Q: What is the target?

A: SecB, a protein-export chaperone, from an Acidobacteriota bacterium. All structures here are modelled, and every effect on binding is a computed judgement of the interface, not a measurement.

Q: Where does the binder sit, given these sequences?

Target: MVDLARIVSVVEIDSVRLCEAHCRSVHPMEIGEESYVKSSYEASVVNEPGESEPLEIEVAFRLDVSNASDQREFQAEIRAKFELSYQIPADEEFSSEELEAFADINAVFNAWPYWREWVQTSMSRMGMPVMTVPVFRVQRPASAEAPATAETEDESDESTDESSRP

Starting minibinder, 83 residues: NEISEDLLELLERLEEFLEENADDEDNGVPEFEVDEDGKEVAMKVRLGSPAAMMALSVMMSLQGAGSIEAFRKLKEIIEKYRQ

Computed backbone of the complex, before any changes:
Amino acid sequence: MVDLARIVSVVEIDSVRLCEAHCRSVHPMEIGEESYVKSSYEASVVNEPGESEPLEIEVAFRLDVSNASDQREFQAEIRAKFELSYQIPADEEFSSEELEAFADINAVFNAWPYWREWVQTSMSRMGMPVMTVPVFRVQRPASAEAPATAETEDESDESTDESSRP
Amino acid sequence: NEISEDLLELLERLEEFLEENADDEDNGVPEFEVDEDGKEVAMKVRLGSPAAMMALSVMMSLQGAGSIEAFRKLKEIIEKYRQ
Repeated sequence: MVDLARIVSVVEIDSVRLCEAHCRSVHPMEIGEESYVKSSYEASVVNEPGESEPLEIEVAFRLDVSNASDQREFQAEIRAKFELSYQIPADEEFSSEELEAFADINAVFNAWPYWREWVQTSMSRMGMPVMTVPVFRVQRPASAEAPATAETEDESDESTDESSRP
Repeated sequence: NEISEDLLELLERLEEFLEENADDEDNGVPEFEVDEDGKEVAMKVRLGSPAAMMALSVMMSLQGAGSIEAFRKLKEIIEKYRQ
């Protein structure tokens, strides 16, 4: 298992940019209708960091809704692709494996609130029952445990994870 | 491969919720598909059913855990309340 503690301890998020978004439905969905709901994401490192180069990661999200009795019968699709830019100290080096693991977990986590917003607003505008995308729960390694204030700058701030509960 | 205490608590909350709503015929049984890394999940739900929506919510929350064991546990819980 790849240990992300080092990259998480030094990384600074620079920006989250919406690159592409799409939503489409055939008809408004009704309460009580059975649906097949598929949720998926894919993260890719698109630029590894260098002396003056940021770490750039692309995260693509999909939510597909189809008729439960015929999964090929389209009802709705929602898509968004984000590009996240991170600054990493020039004297820190990470393997491609570490960067890919960071992308699959931390970058997805950082993009997730923007995805939640897009799903909520697009479903509302399409006249569908509104779904709130839940918190993205990352299984935390034991060394990441801390009683410190959760509001200090950290890649997980809007999370309802372990330390954000009143 | 162990399920963290946080994820076990989440799964226990779902189980309690399903038990409290066991009489609800709207609790549909999710057909459950997860790829190797948990990045793609699917569930059959009745939109508007509180129990089904909570189960869907838990499934999507687990996408970040990378734990096949957590998804297997989720499936066991949901199948227990299949009517």

A: Its second strand pairs with the target strand from Ser35 to Tyr41, while its helices lie against the target's stretch from Met131 to Gln139.

Q: What does the replacement I3R do?

A: The mutant scores level with the parent sequence, which stays. Binder Ile3, in the opening loop, grazes target Gln139. Arginine packs against Gln139 and Arg140, but brings like charges together, and the pose shifts, costing neighbouring contacts.

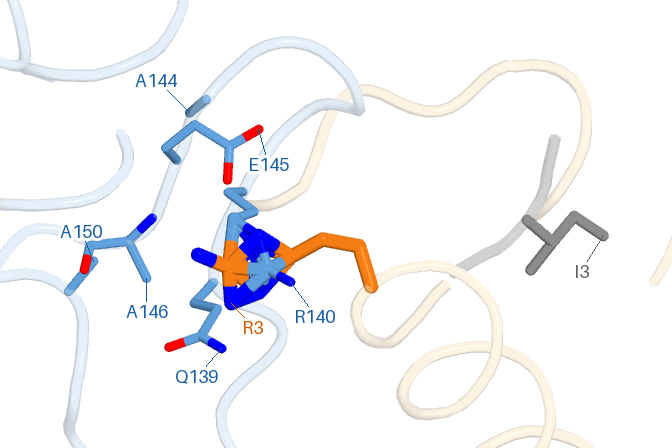
I3R near target Gln139 and Arg140, with the old side chain gray, the new one orange and target residues blue. Dashes in these pictures mark polar contacts in a single prediction; the discussion ignores those that don't recur across predictions.

Q: And K39R?

A: The prediction is essentially unchanged, so lysine stays. Binder loop residue Lys39 forms a salt bridge with target Asp104 and a backbone hydrogen bond with Tyr41. Arginine loses both, suggesting neither is essential.

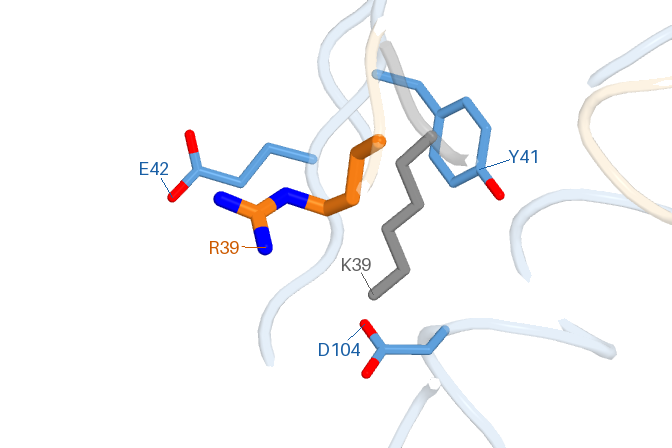
K39R near target Tyr41 and Asp104.

Q: What about S57L with Q63R?

A: The pair is predicted to impair binding and is dropped. In the binder's second helix, Ser57 packs against target Pro134, and Gln63 hydrogen-bonds to Ser39 and Tyr41. In a shifted pose, leucine makes only glancing contact and arginine trades those bonds for packing on Phe109 and Trp112. Either replacement could be responsible.

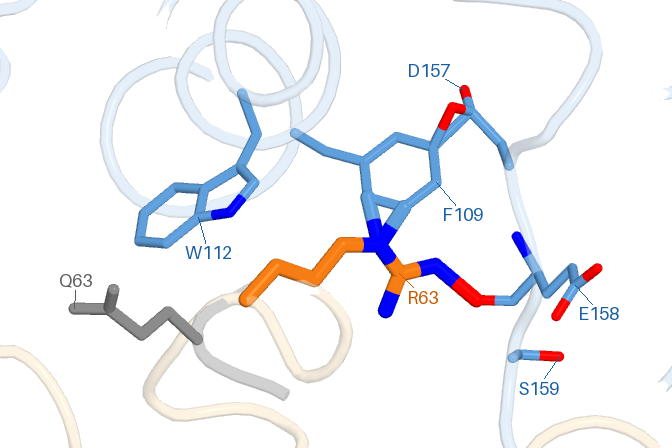
Q63R near target Phe109 and Trp112.

Q: How do K44L and L47P fare together?

A: This mutant comes out ahead in the prediction and becomes the parent sequence. On the binder's second strand, Leu44 touches target Ala68 just as lysine does. In the following loop, proline gives up leucine's packing against target Met29, Ser35 and Pro129. The contacts don't explain the gain; proline may stiffen the loop, but neither replacement is tested alone.

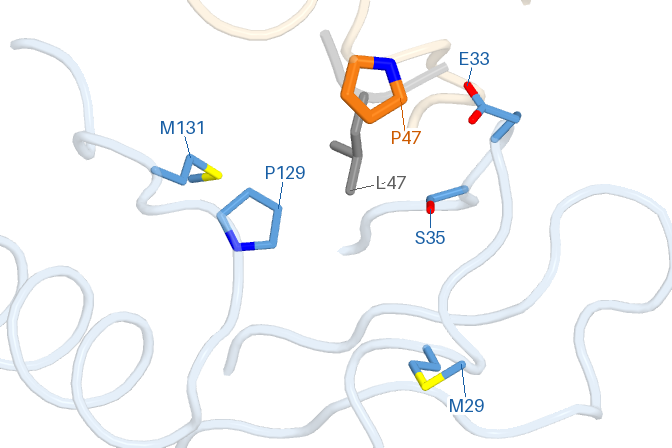
L47P near target Met29, Glu33, Ser35 and Pro129.

Q: What happens with P30Y?

A: It is predicted to improve binding and is carried forward. Pro30, on the binder's first strand, has no steady target contact. Tyrosine packs against target Glu34, and binder Pro47 now rests on Glu34 and Ser35. The ring probably extends the interface, and tyrosine also suits a strand better than proline.

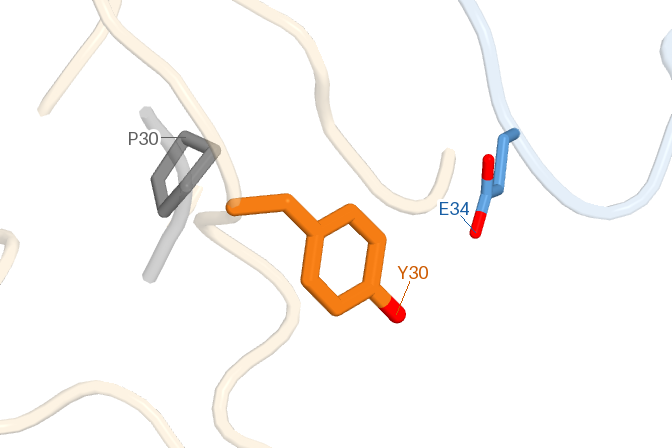
P30Y beside target Glu34.

Q: And E33L?

A: It scores below the parent sequence and is discarded. Binder Glu33, on the first strand, hydrogen-bonds to target Tyr36, which leucine only brushes. Binder Glu31 picks up a bond to Tyr36, apparently without making up the loss.

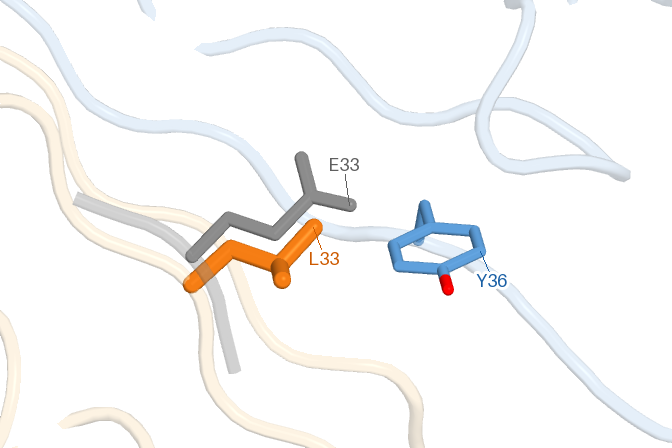
E33L beside target Tyr36.

Q: What does G64E do?

A: The mutant scores above the parent sequence and replaces it. Gly64, in the binder's second helix, only skims target Phe136 through Gln139. With glutamate the pose shifts: the side chain packs against target Phe109 and Trp112 and forms a salt bridge with Arg116, while binder Leu10 and Leu56 gain hydrophobic contacts. Reaching this target helix plausibly drives the gain.

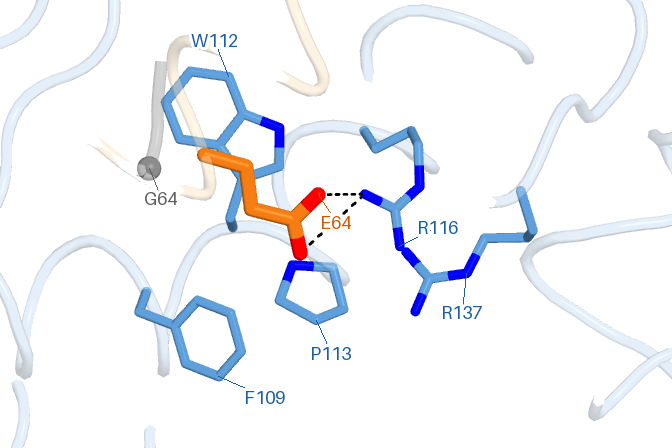
G64E near target Phe109, Trp112 and Arg116.

Q: What about Q63F?

A: It comes out far behind in the prediction and is dropped. Binder Gln63 hydrogen-bonds to both the backbone and side chain of target Ser39, and packs against Tyr41 and Trp112. Phenylalanine keeps the packing but cannot make those bonds, probably leaving polar groups without partners.

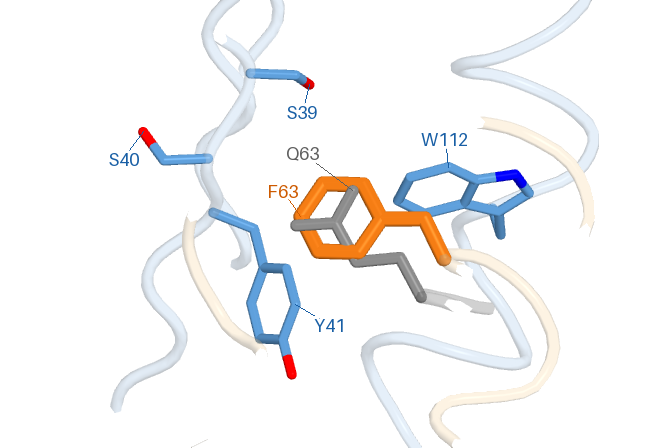
Q63F among target Ser39, Tyr41 and Trp112.

Q: And E64W?

A: Predicted binding holds steady, so glutamate stays. Tryptophan loses the salt bridge to target Arg116, but still packs on Phe109 and Trp112, adds Pro113 and hydrogen-bonds to the Phe109 backbone. These gains seem to offset the lost charge pairing.

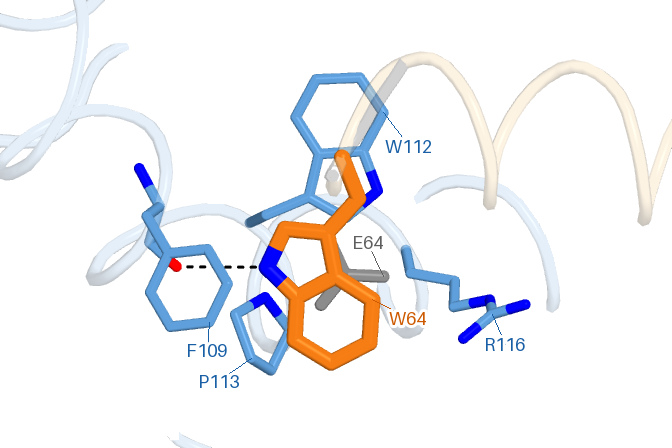
E64W near target Phe109, Trp112, Pro113 and Arg116.

Q: How does S57N combine with Q63F?

A: The mutant scores below the parent sequence and is set aside. Binder Asn57 packs against target Phe136, which serine only grazes, but Phe63 again lacks the hydrogen bonds to Ser39, the likely cause.

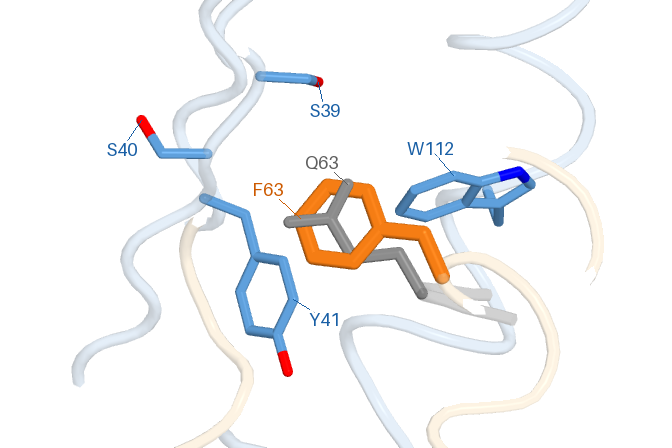
Q63F near target Ser39, Tyr41 and Trp112 in the double mutant.

Q: What about A42G with M53E?

A: The prediction hardly moves, and neither is kept. On the binder's second strand, glycine gives up alanine's packing against target Tyr36 and Lys38. Binder position 53, in the second helix, only brushes the target around Thr132 with either side chain. Both side chains appear to contribute little.

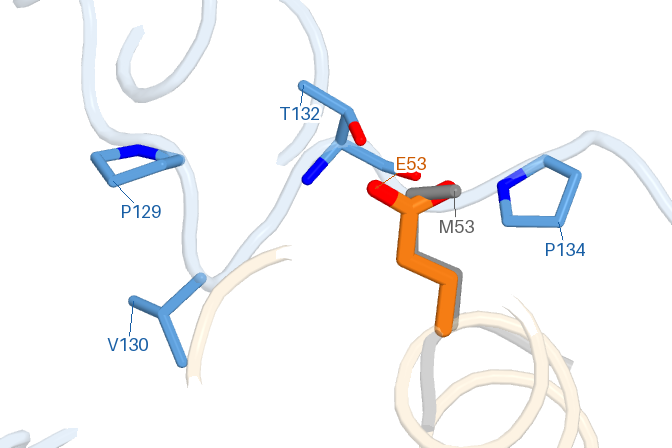
M53E near target Pro129 and Thr132.

Q: What does V45Y do?

A: It is predicted to impair binding, so valine stays. Binder Val45, on the second strand, pairs with the backbone of target Ser35. Tyrosine keeps that bond and packs on Ser35 and Val37, but binder Glu33 loses its bond to Tyr36. The bulky ring may disturb its surroundings.

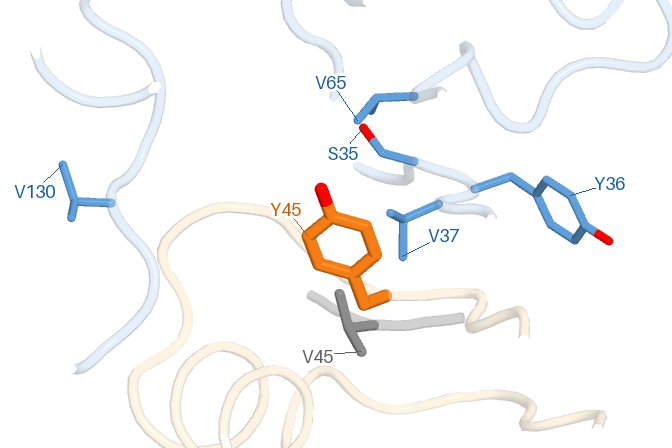
V45Y near target Ser35, Tyr36 and Val37.

Q: And V45Y with S57N?

A: This mutant also comes out behind in the prediction and is dropped. Binder Tyr45 makes the same contacts, while Asn57 goes from serine's light touch to packing on target Val133 and hydrogen-bonding to Arg116. That apparently cannot offset the tyrosine.

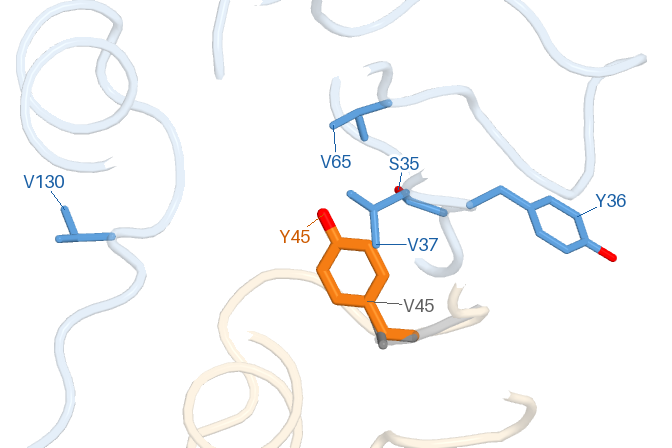
V45Y near target Ser35 and Val37 in the double mutant.

Q: What happens with L56E and S57K?

A: The pair scores far below the parent sequence and is discarded. Binder Leu56, in the second helix, packs against target Val37 and Met131, while Ser57 contributes little contact. The mutant cannot be placed reliably, so its contacts are unknown. A charge on that hydrophobic patch is a plausible cause, though lysine may contribute.

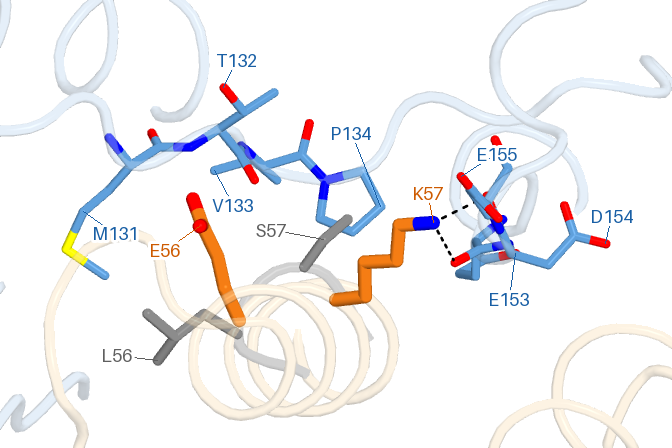
L56E and S57K near target Met131 through Pro134.

Q: And E31R?

A: The mutant and the parent sequence score about alike, so nothing changes. Binder Glu31, on the first strand, has no lasting target contact, and arginine merely grazes Tyr36. Charge here seems to matter little.

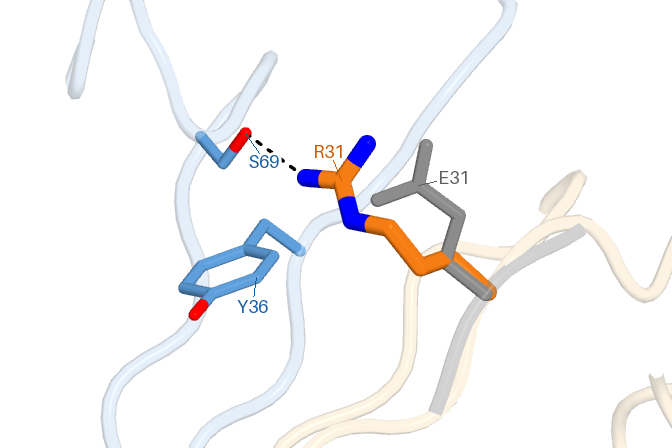
E31R near target Tyr36 and Ser69.

Q: What about L10Q with V45S?

A: Together they are predicted to impair binding severely, and both are dropped. Leu10, in the binder's first helix, packs against target Phe136, and Val45 pairs with target Ser35. No trustworthy pose emerges. Making these hydrophobic residues polar could disrupt the interface or the binder's fold, and their effects cannot be separated.

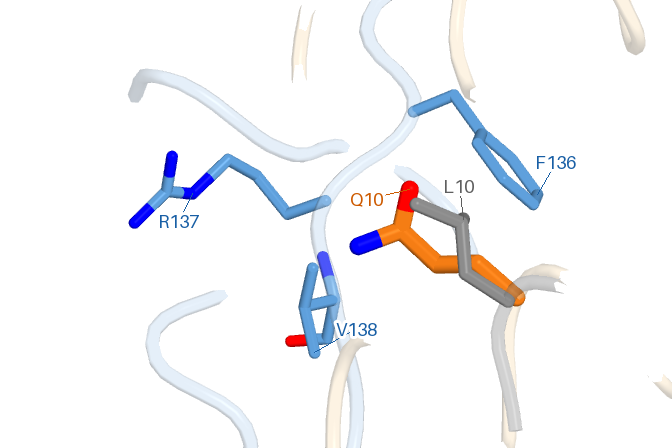
L10Q laid onto the parent sequence's pose, near target Phe136.

Q: What does R46Y do?

A: It falls far behind in the prediction, so arginine stays. Binder loop residue Arg46 only brushes target Glu33, whereas tyrosine packs against Glu34 and hydrogen-bonds to it. These contacts don't explain the drop; losing a positive charge beside the acidic target loop might.

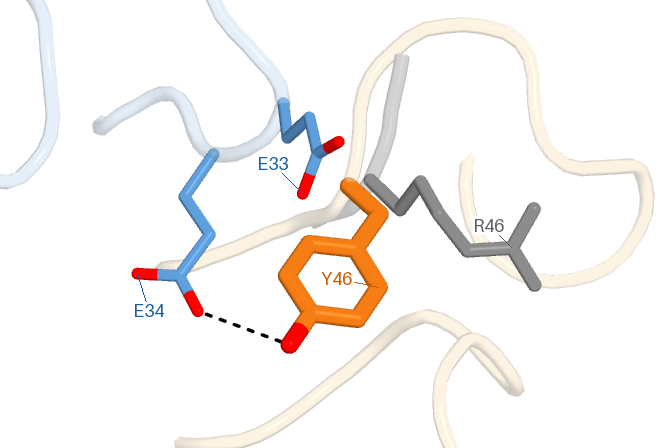
R46Y beside target Glu33 and Glu34.

Q: And V41I with Q63M?

A: The mutant scores far below the parent sequence and is not kept. On the binder's second strand, Ile41 keeps valine's backbone bond to target Ser39 but loses the packing there. Met63 preserves glutamine's packing without its hydrogen bonds to Ser39. That echoes Q63F, although isoleucine may share responsibility.

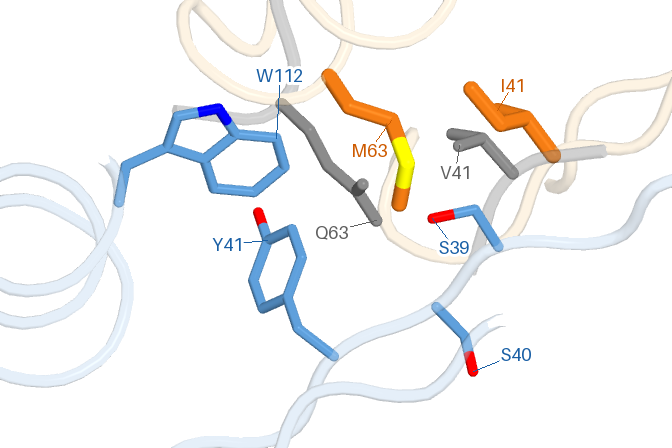
Q63M and V41I near target Ser39, Tyr41 and Trp112.

Q: Which design is best overall?

A: The one carrying P30Y, K44L, L47P and G64E, which scores far above the start and has a confidently predicted interface.

Its sequence: NEISEDLLELLERLEEFLEENADDEDNGVYEFEVDEDGKEVAMLVRPGSPAAMMALSVMMSLQEAGSIEAFRKLKEIIEKYRQ

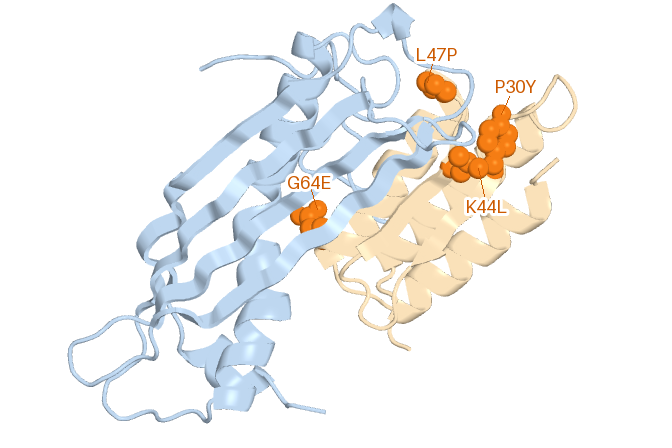
The final complex, with the target pale blue, the binder pale orange and side chains that differ from the start as orange spheres.

Q: What does this target want from a binder?

A: The predictions favor a strand whose positions 41, 43 and 45 pair with target Ser39, Val37 and Ser35, with valine preferred to tyrosine at 45. They favor Gln63 hydrogen-bonding to target Ser39, binder Glu33 bonding to target Tyr36, and Tyr30 packing on target Glu34. Binder position 64 does well with glutamate or tryptophan reaching target Phe109 and Trp112.

Evidence from paired replacements supports Leu44 with Pro47, and keeping Leu10 against target Phe136 and Leu56 against target Val37 and Met131. The predictions argue against polar or charged residues on those hydrophobic patches, against trading the hydrogen bonds of binder Gln63 or Glu33 for hydrophobic bulk, and against tyrosine in place of binder Arg46.